The target is an ASCH domain protein from unclassified Caudoviricetes.

Target sequence: MKQITLTDSNFKKLGKLKKSTIRLGVKDYMVGRTEIVNVETHEKVPCFIRNIELITVRELDHCHAMRDGFHSLGELLKELRKHYGTLKPDDWVTVVSFSAKTPKPYGDTP

Starting binder: GNAELLREVEALMRDFLDFPNDPAPGWFKGLLRILREGKPLTPEERAAAWRVLRNTRARIAAERRAAQ

The two are predicted to dock like this:
Amino acid sequence: MKQITLTDSNFKKLGKLKKSTIRLGVKDYMVGRTEIVNVETHEKVPCFIRNIELITVRELDHCHAMRDGFHSLGELLKELRKHYGTLKPDDWVTVVSFSAKTPKPYGDTP
Amino acid sequence: GNAELLREVEALMRDFLDFPNDPAPGWFKGLLRILREGKPLTPEERAAAWRVLRNTRARIAAERRAAQ
């Protein structure tokens, strides 16, 4: 099963509102059990991918941004452009919705 | 090429009629849009589509066996 990889900053959002990840292109995520991996710390948490949507950048909205852990569509698009460079409105994205176990919450370093 | 993939995705979408609570159709609905509009897929994207299709068929087949 393909793992979900996140930056440390996005991984830390799993304990709050982040219920999805968005990838540029047509990606082969599938419904079922997998793990989310922090690419910087190598920490892993179990997750269940509940749903996968294949839509265009133009179709991303505020709700997609909030579920992905951002405060606005503008913040989401800025982050995507940071990772992928140019985003065209007709580019396809894969939206992966999941339930994830919360990362270790406190008592440890940040 | 894409004509074969389109036929196979359409067949799989018919199979989902027997599994109304399965969450997988959302991805395939988007893929149908891409294929019916004739938009190009990269080689990597085409391979990804075939892998998801094959794995989904295997999962549905297993679910059918378990329901018997």

All structures and changes in binding described here are computed predictions, not measurements.

The first variant, A24S/F28Q, brings a large predicted gain in affinity and becomes the running best. In the binder's second helix, A24 grazes the target's V31, and serine also brushes M30 and I52. Position 28 makes no lasting contact either way. Elsewhere, binder K39 meets target W92 and binder R59 meets target M30, while binder P23 moves from V31 to M30 and I34 leaves L54. These scattered changes don't clearly explain so large a gain.

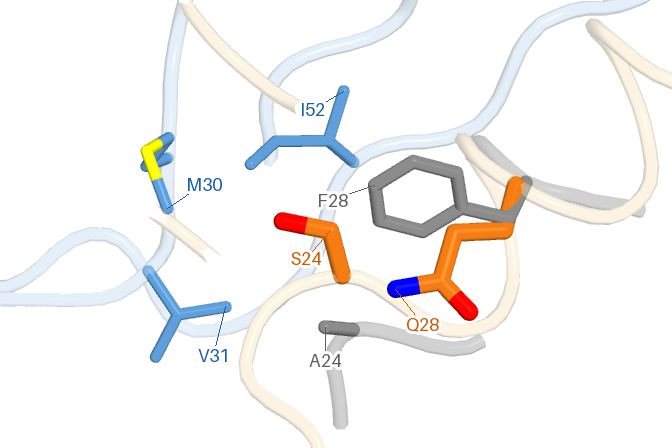
A24S/F28Q near target M30, V31 and I52, with old side chains in gray, new ones in orange and target residues in blue. Here and below, any dashes link polar atoms that lie close in one sampled model; only those that persist from model to model count as bonds in the text.

With W27F/V52A, modelled binding is sharply diminished. Binder W27 lies against the target's V26, I52 and L54 and hydrogen bonds to the backbone of K27. Phenylalanine keeps the nonpolar contacts but cannot make that bond. In the third helix, binder V52 rests on target D28 and M30, whereas alanine only just reaches D28. Both swaps shrink an interface side chain, and either could be responsible.

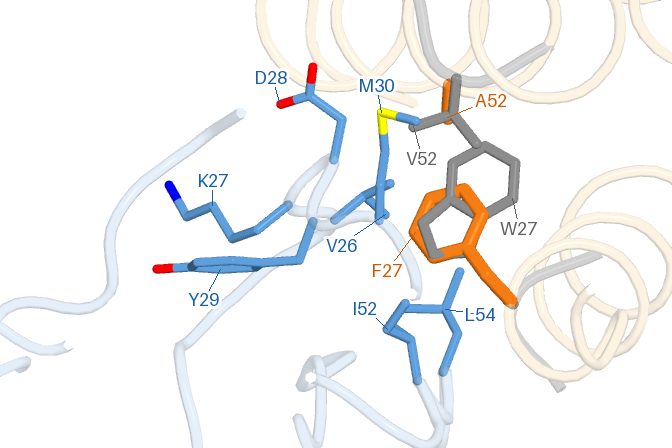
W27F/V52A with target V26, K27, D28, M30, I52 and L54.

The R51W/V52D variant is likely to bind far less tightly than the running best. It has no reliable modelled pose, so only the old contacts offer clues. Binder R51 forms a salt bridge with the target's D28, which tryptophan cannot do, and aspartate at 52 would put a negative charge beside that same acidic residue.

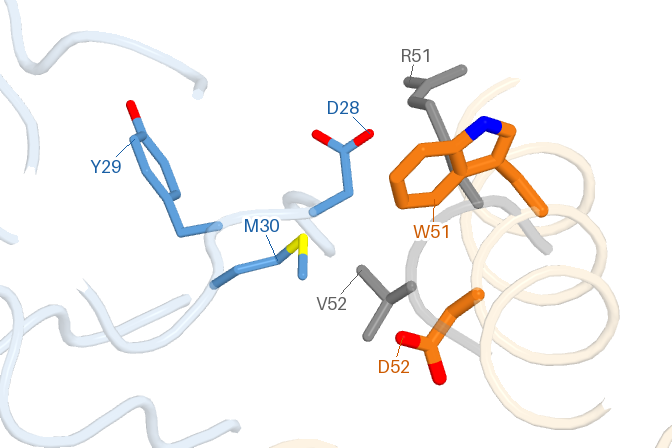
R51W/V52D with target D28, Y29 and M30.

For I34L/R59Y, predicted affinity declines. Leucine at binder position 34 leans on the target's W92, as isoleucine does. Binder R59 touches target M30 and hydrogen bonds to the backbone of V31, but tyrosine holds neither contact. That loss is the more visible suspect, and a new contact between binder L31 and target L54 evidently doesn't compensate.

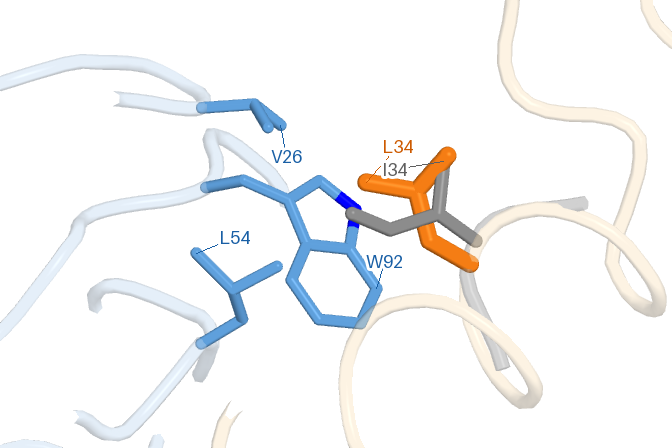
I34L with target V26, L54 and W92.

G26E/W27Y enhances modelled binding, and both swaps carry forward. Binder G26 only skims the target's strand at I52 to L54, while glutamate settles against E53. Tyrosine at 27 gives up tryptophan's contact with target V26 but still lies on I52 and L54. It also keeps the hydrogen bonds to the backbones of K27 and I52, the first presumably through its hydroxyl. Neither swap can take the credit alone.

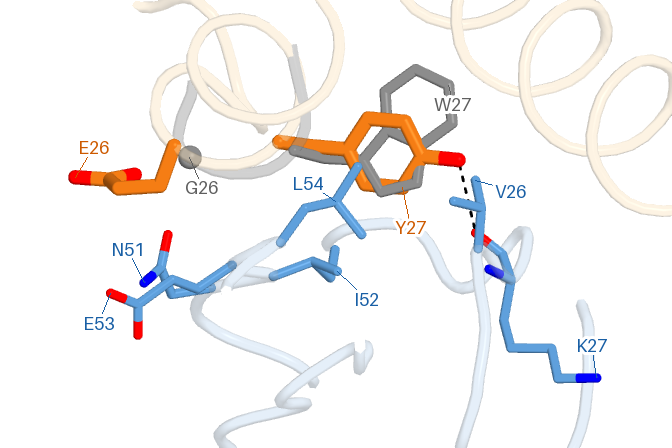
G26E/W27Y with target V26, K27, I52, E53 and L54.

The E4R/P25R variant is expected to bind more tightly and takes over as the running best. Neither position, in the binder's first and second helices, holds a contact with the target before or after, and binder R59 loses its hydrogen bond to target V31. The contacts don't explain the gain, though added positive charge might suit a site containing several acidic residues.

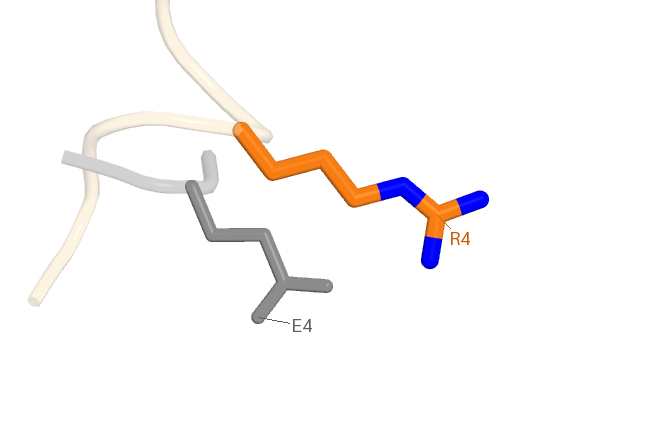
E4R, with no target residue close enough to be drawn.

Predicted affinity hardly moves with R33L/R51K, so the running best stays. Leucine at binder position 33 drops arginine's salt bridge to the target's E59 but stays against W92. Lysine at 51 preserves the salt bridge to target D28. Unless the swaps offset each other, the E59 pairing appears dispensable, and either positive side chain can serve D28.

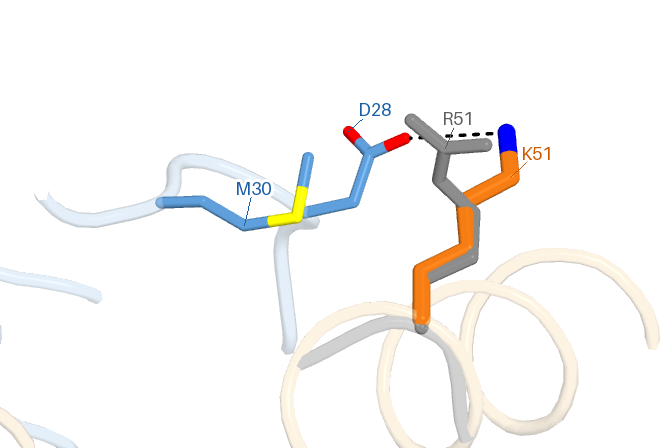
R51K with target D28 and M30.

E26D/A49L weakens modelled binding greatly. The shorter aspartate at binder position 26 still touches the target's E53. In the third helix, leucine at 49 presses against target V26, which alanine only grazes. Meanwhile binder E45 loses its hold on V26, backbone hydrogen bond included, and binder A48 loses target K27. The larger leucine may be pushing the helix off this loop, though the aspartate could contribute too.

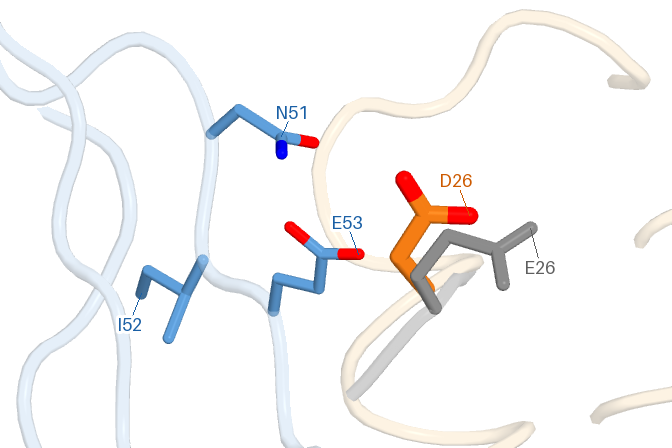
E26D with target N51, I52 and E53.

The E26Y/G30W variant is likely to bind much more weakly than the running best. Tyrosine at binder position 26 trades the target's E53 for V31, N51 and I52. Tryptophan reaches target V26, L54 and W92 from a spot where glycine hardly touches anything. But the pose shifts: binder Y27 loses its backbone bond to I52, and binder E45 lets go of V26. The rings probably need more room than the original fit allows.

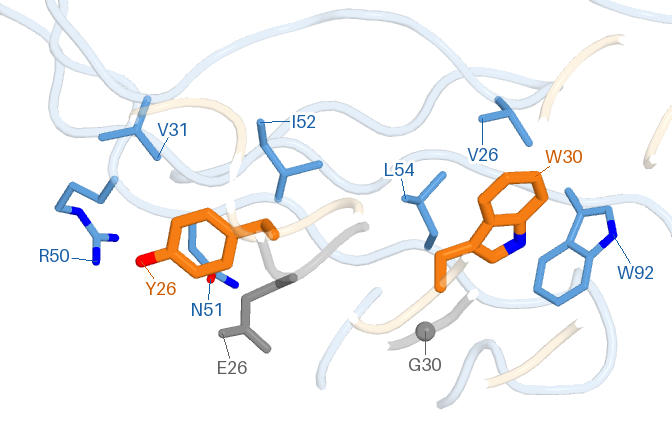
E26Y/G30W, with the old binder laid onto the new pose, near target V26, V31, N51, I52, L54 and W92.

E26G/R57Q improves predicted affinity and becomes the running best. Returning binder position 26 to glycine replaces the contact with the target's E53 with a backbone-to-backbone hydrogen bond to L54. Having no side chain plausibly lets the helix sit closer to the strand, and it removes an acid lying beside another acid. Binder position 57 makes no lasting contact as either residue, though an indirect effect can't be excluded.

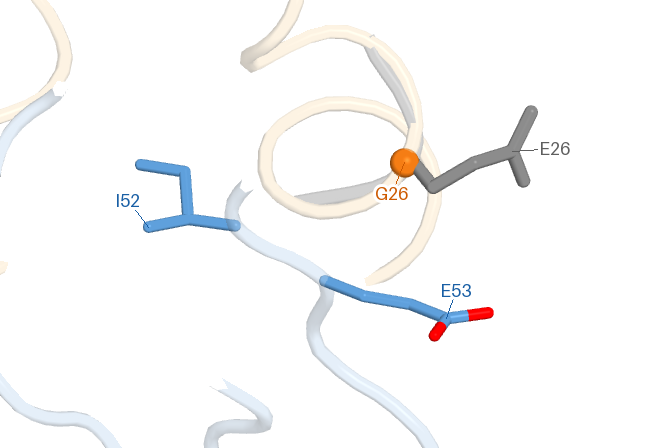
E26G with target I52 and E53.

With K39R/V52I, modelled binding is essentially preserved, and the swaps are left behind. In a binder loop, arginine at 39 lies against the target's W92, which lysine by now only brushes. Isoleucine at 52 extends valine's contact with target D28 to M30 and I52, while binder R59 loses target V31. Slightly more bulk seems tolerated here without paying off.

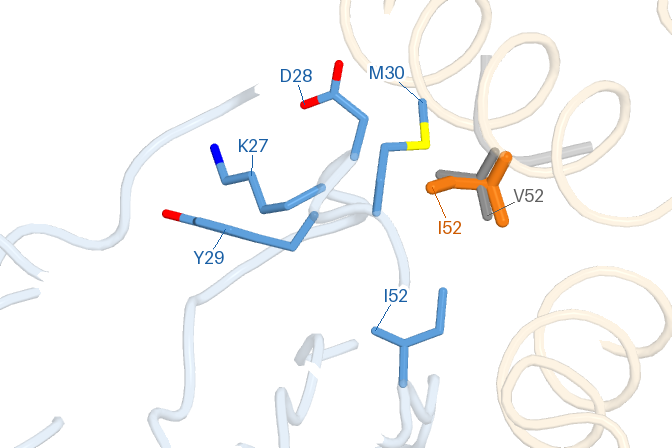
V52I with target D28, M30 and I52.

The D15E/N55E variant should bind about as well as the running best, which remains in place. Binder position 15, in the first helix, has no lasting target contact with either acid. At 55, glutamate rests on the target's M30 just as asparagine does, suggesting that this contact doesn't depend on a particular polar end group.

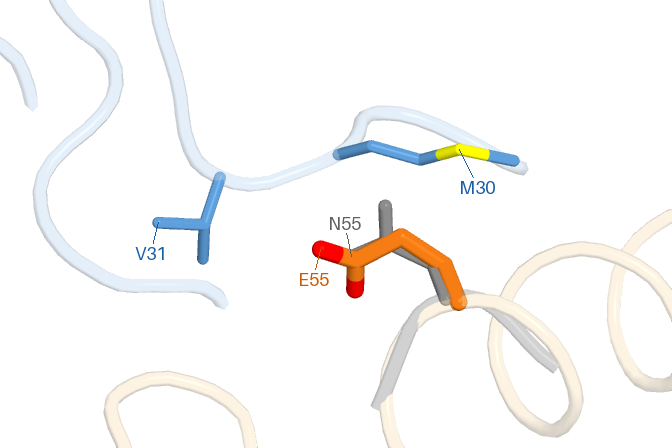
N55E with target M30 and V31.

For L31A/E45S, predicted affinity falls steeply, and no dependable pose emerges. Binder E45 lies against the target's V26 and hydrogen bonds to its backbone, a reach that serine is probably too short to match. Binder L31 only grazes target L54, but trimming it could loosen the binder's own fold. The two effects can't be separated.

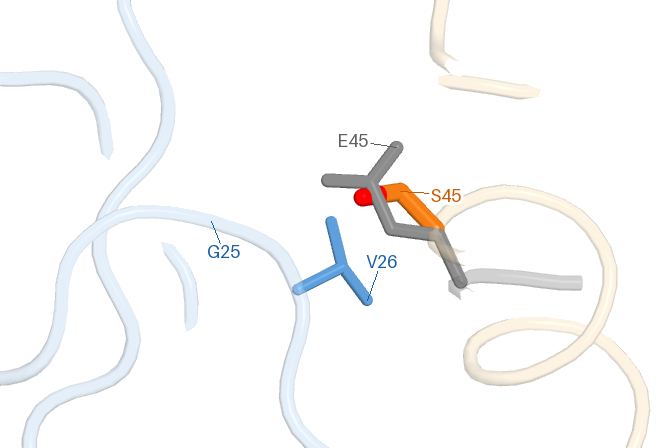
E45S with target G25 and V26.

P23R/R51E diminishes modelled binding. In the loop before the binder's second helix, arginine at 23 keeps proline's contact with the target's V31 and its backbone bond to I52, and also reaches R50. Glutamate at 51 still touches target M30 but loses the salt bridge to D28. Each swap brings like charges together, so repulsion at either spot could explain the decline.

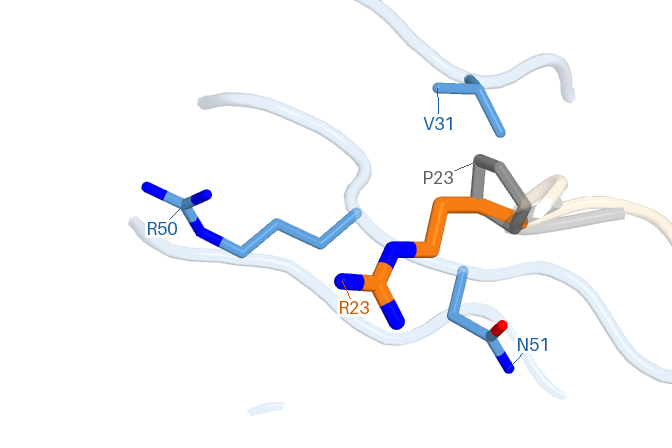
P23R with target V31, R50 and N51.

The Y27F/R51K variant is expected to bind much like the running best and is not kept. Binder K51 again pairs with the target's D28. Phenylalanine at 27 loses the hydrogen bond to target K27, but keeps tyrosine's contacts with I52, E53, L54 and T94 and adds V26. The ring seems to matter more than the hydroxyl. That casts suspicion on V52A in the earlier W27F/V52A variant, although the surrounding design has since changed.

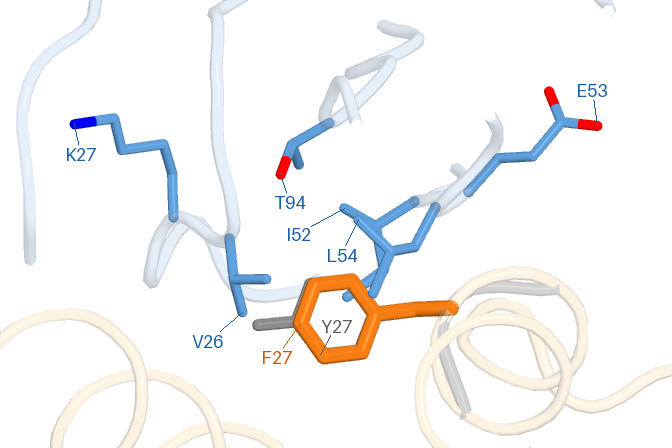
Y27F with target V26, K27, I52, E53, L54 and T94.

G26H/V52R brings a large drop in predicted affinity. Histidine at binder position 26 forfeits glycine's backbone bond to the target's L54 and only skims the strand. Its binder neighbors loosen too: P23 loses its backbone bond to target I52, S24 leaves I52, and Y27 leaves E53. Arginine at 52 keeps target D28 and adds M30 and a hydrogen bond to the backbone of Y29. Crowding along the strand is a plausible cause, but the long arginine may share the blame.

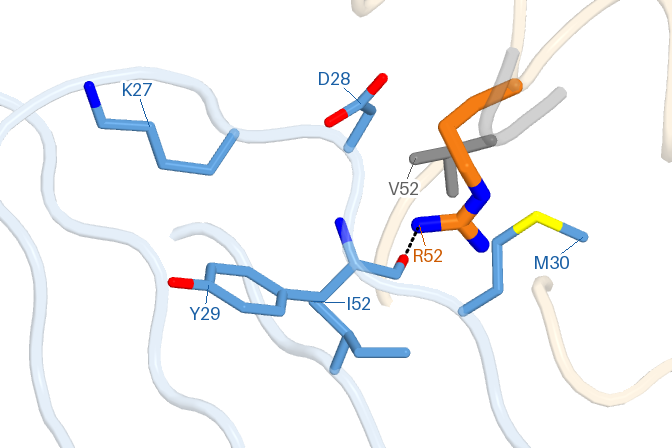
V52R with target D28, Y29, M30 and I52.

The best design overall carries E4R/A24S/P25R/W27Y/F28Q/R57Q, with position 26 back at its original glycine. It is predicted to bind far better than the starting binder, with a confidently modelled interface.

Final binder: GNARLLREVEALMRDFLDFPNDPSRGYQKGLLRILREGKPLTPEERAAAWRVLRNTQARIAAERRAAQ

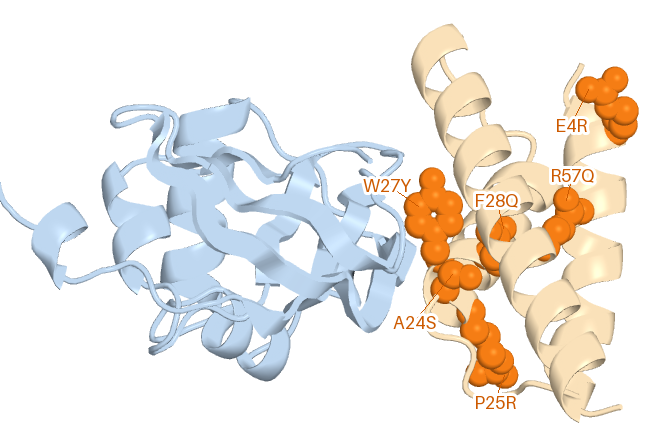
The final complex, with the target in pale blue, the binder in pale orange and side chains that differ from the start as orange spheres.

The predictions favor a binder that lies close along the target's strand from I52 to L54, with backbone hydrogen bonds from binder positions 23, 26 and 27. Position 27 suits an aromatic ring, and tyrosine and phenylalanine do comparably. Glycine is the favored residue at 26, where glutamate is workable but variants carrying aspartate, tyrosine or histidine fare poorly. Binder positions 33 and 34 cover target W92, apparently without needing the salt bridge to E59.

Along the target's loop from V26 to V31, the predictions favor glutamate at binder position 45 for V26, arginine or lysine at 51 for D28, and valine or isoleucine at 52. Asparagine or glutamate at 55 covers target M30, and arginine at 59 reaches V31. The changes to avoid, with the caveat that each was tried alongside another swap, are added bulk at binder positions 30 and 49, trimming at 31 and 45, loss of the positive charge at 51, and a very small or charged side chain at 52.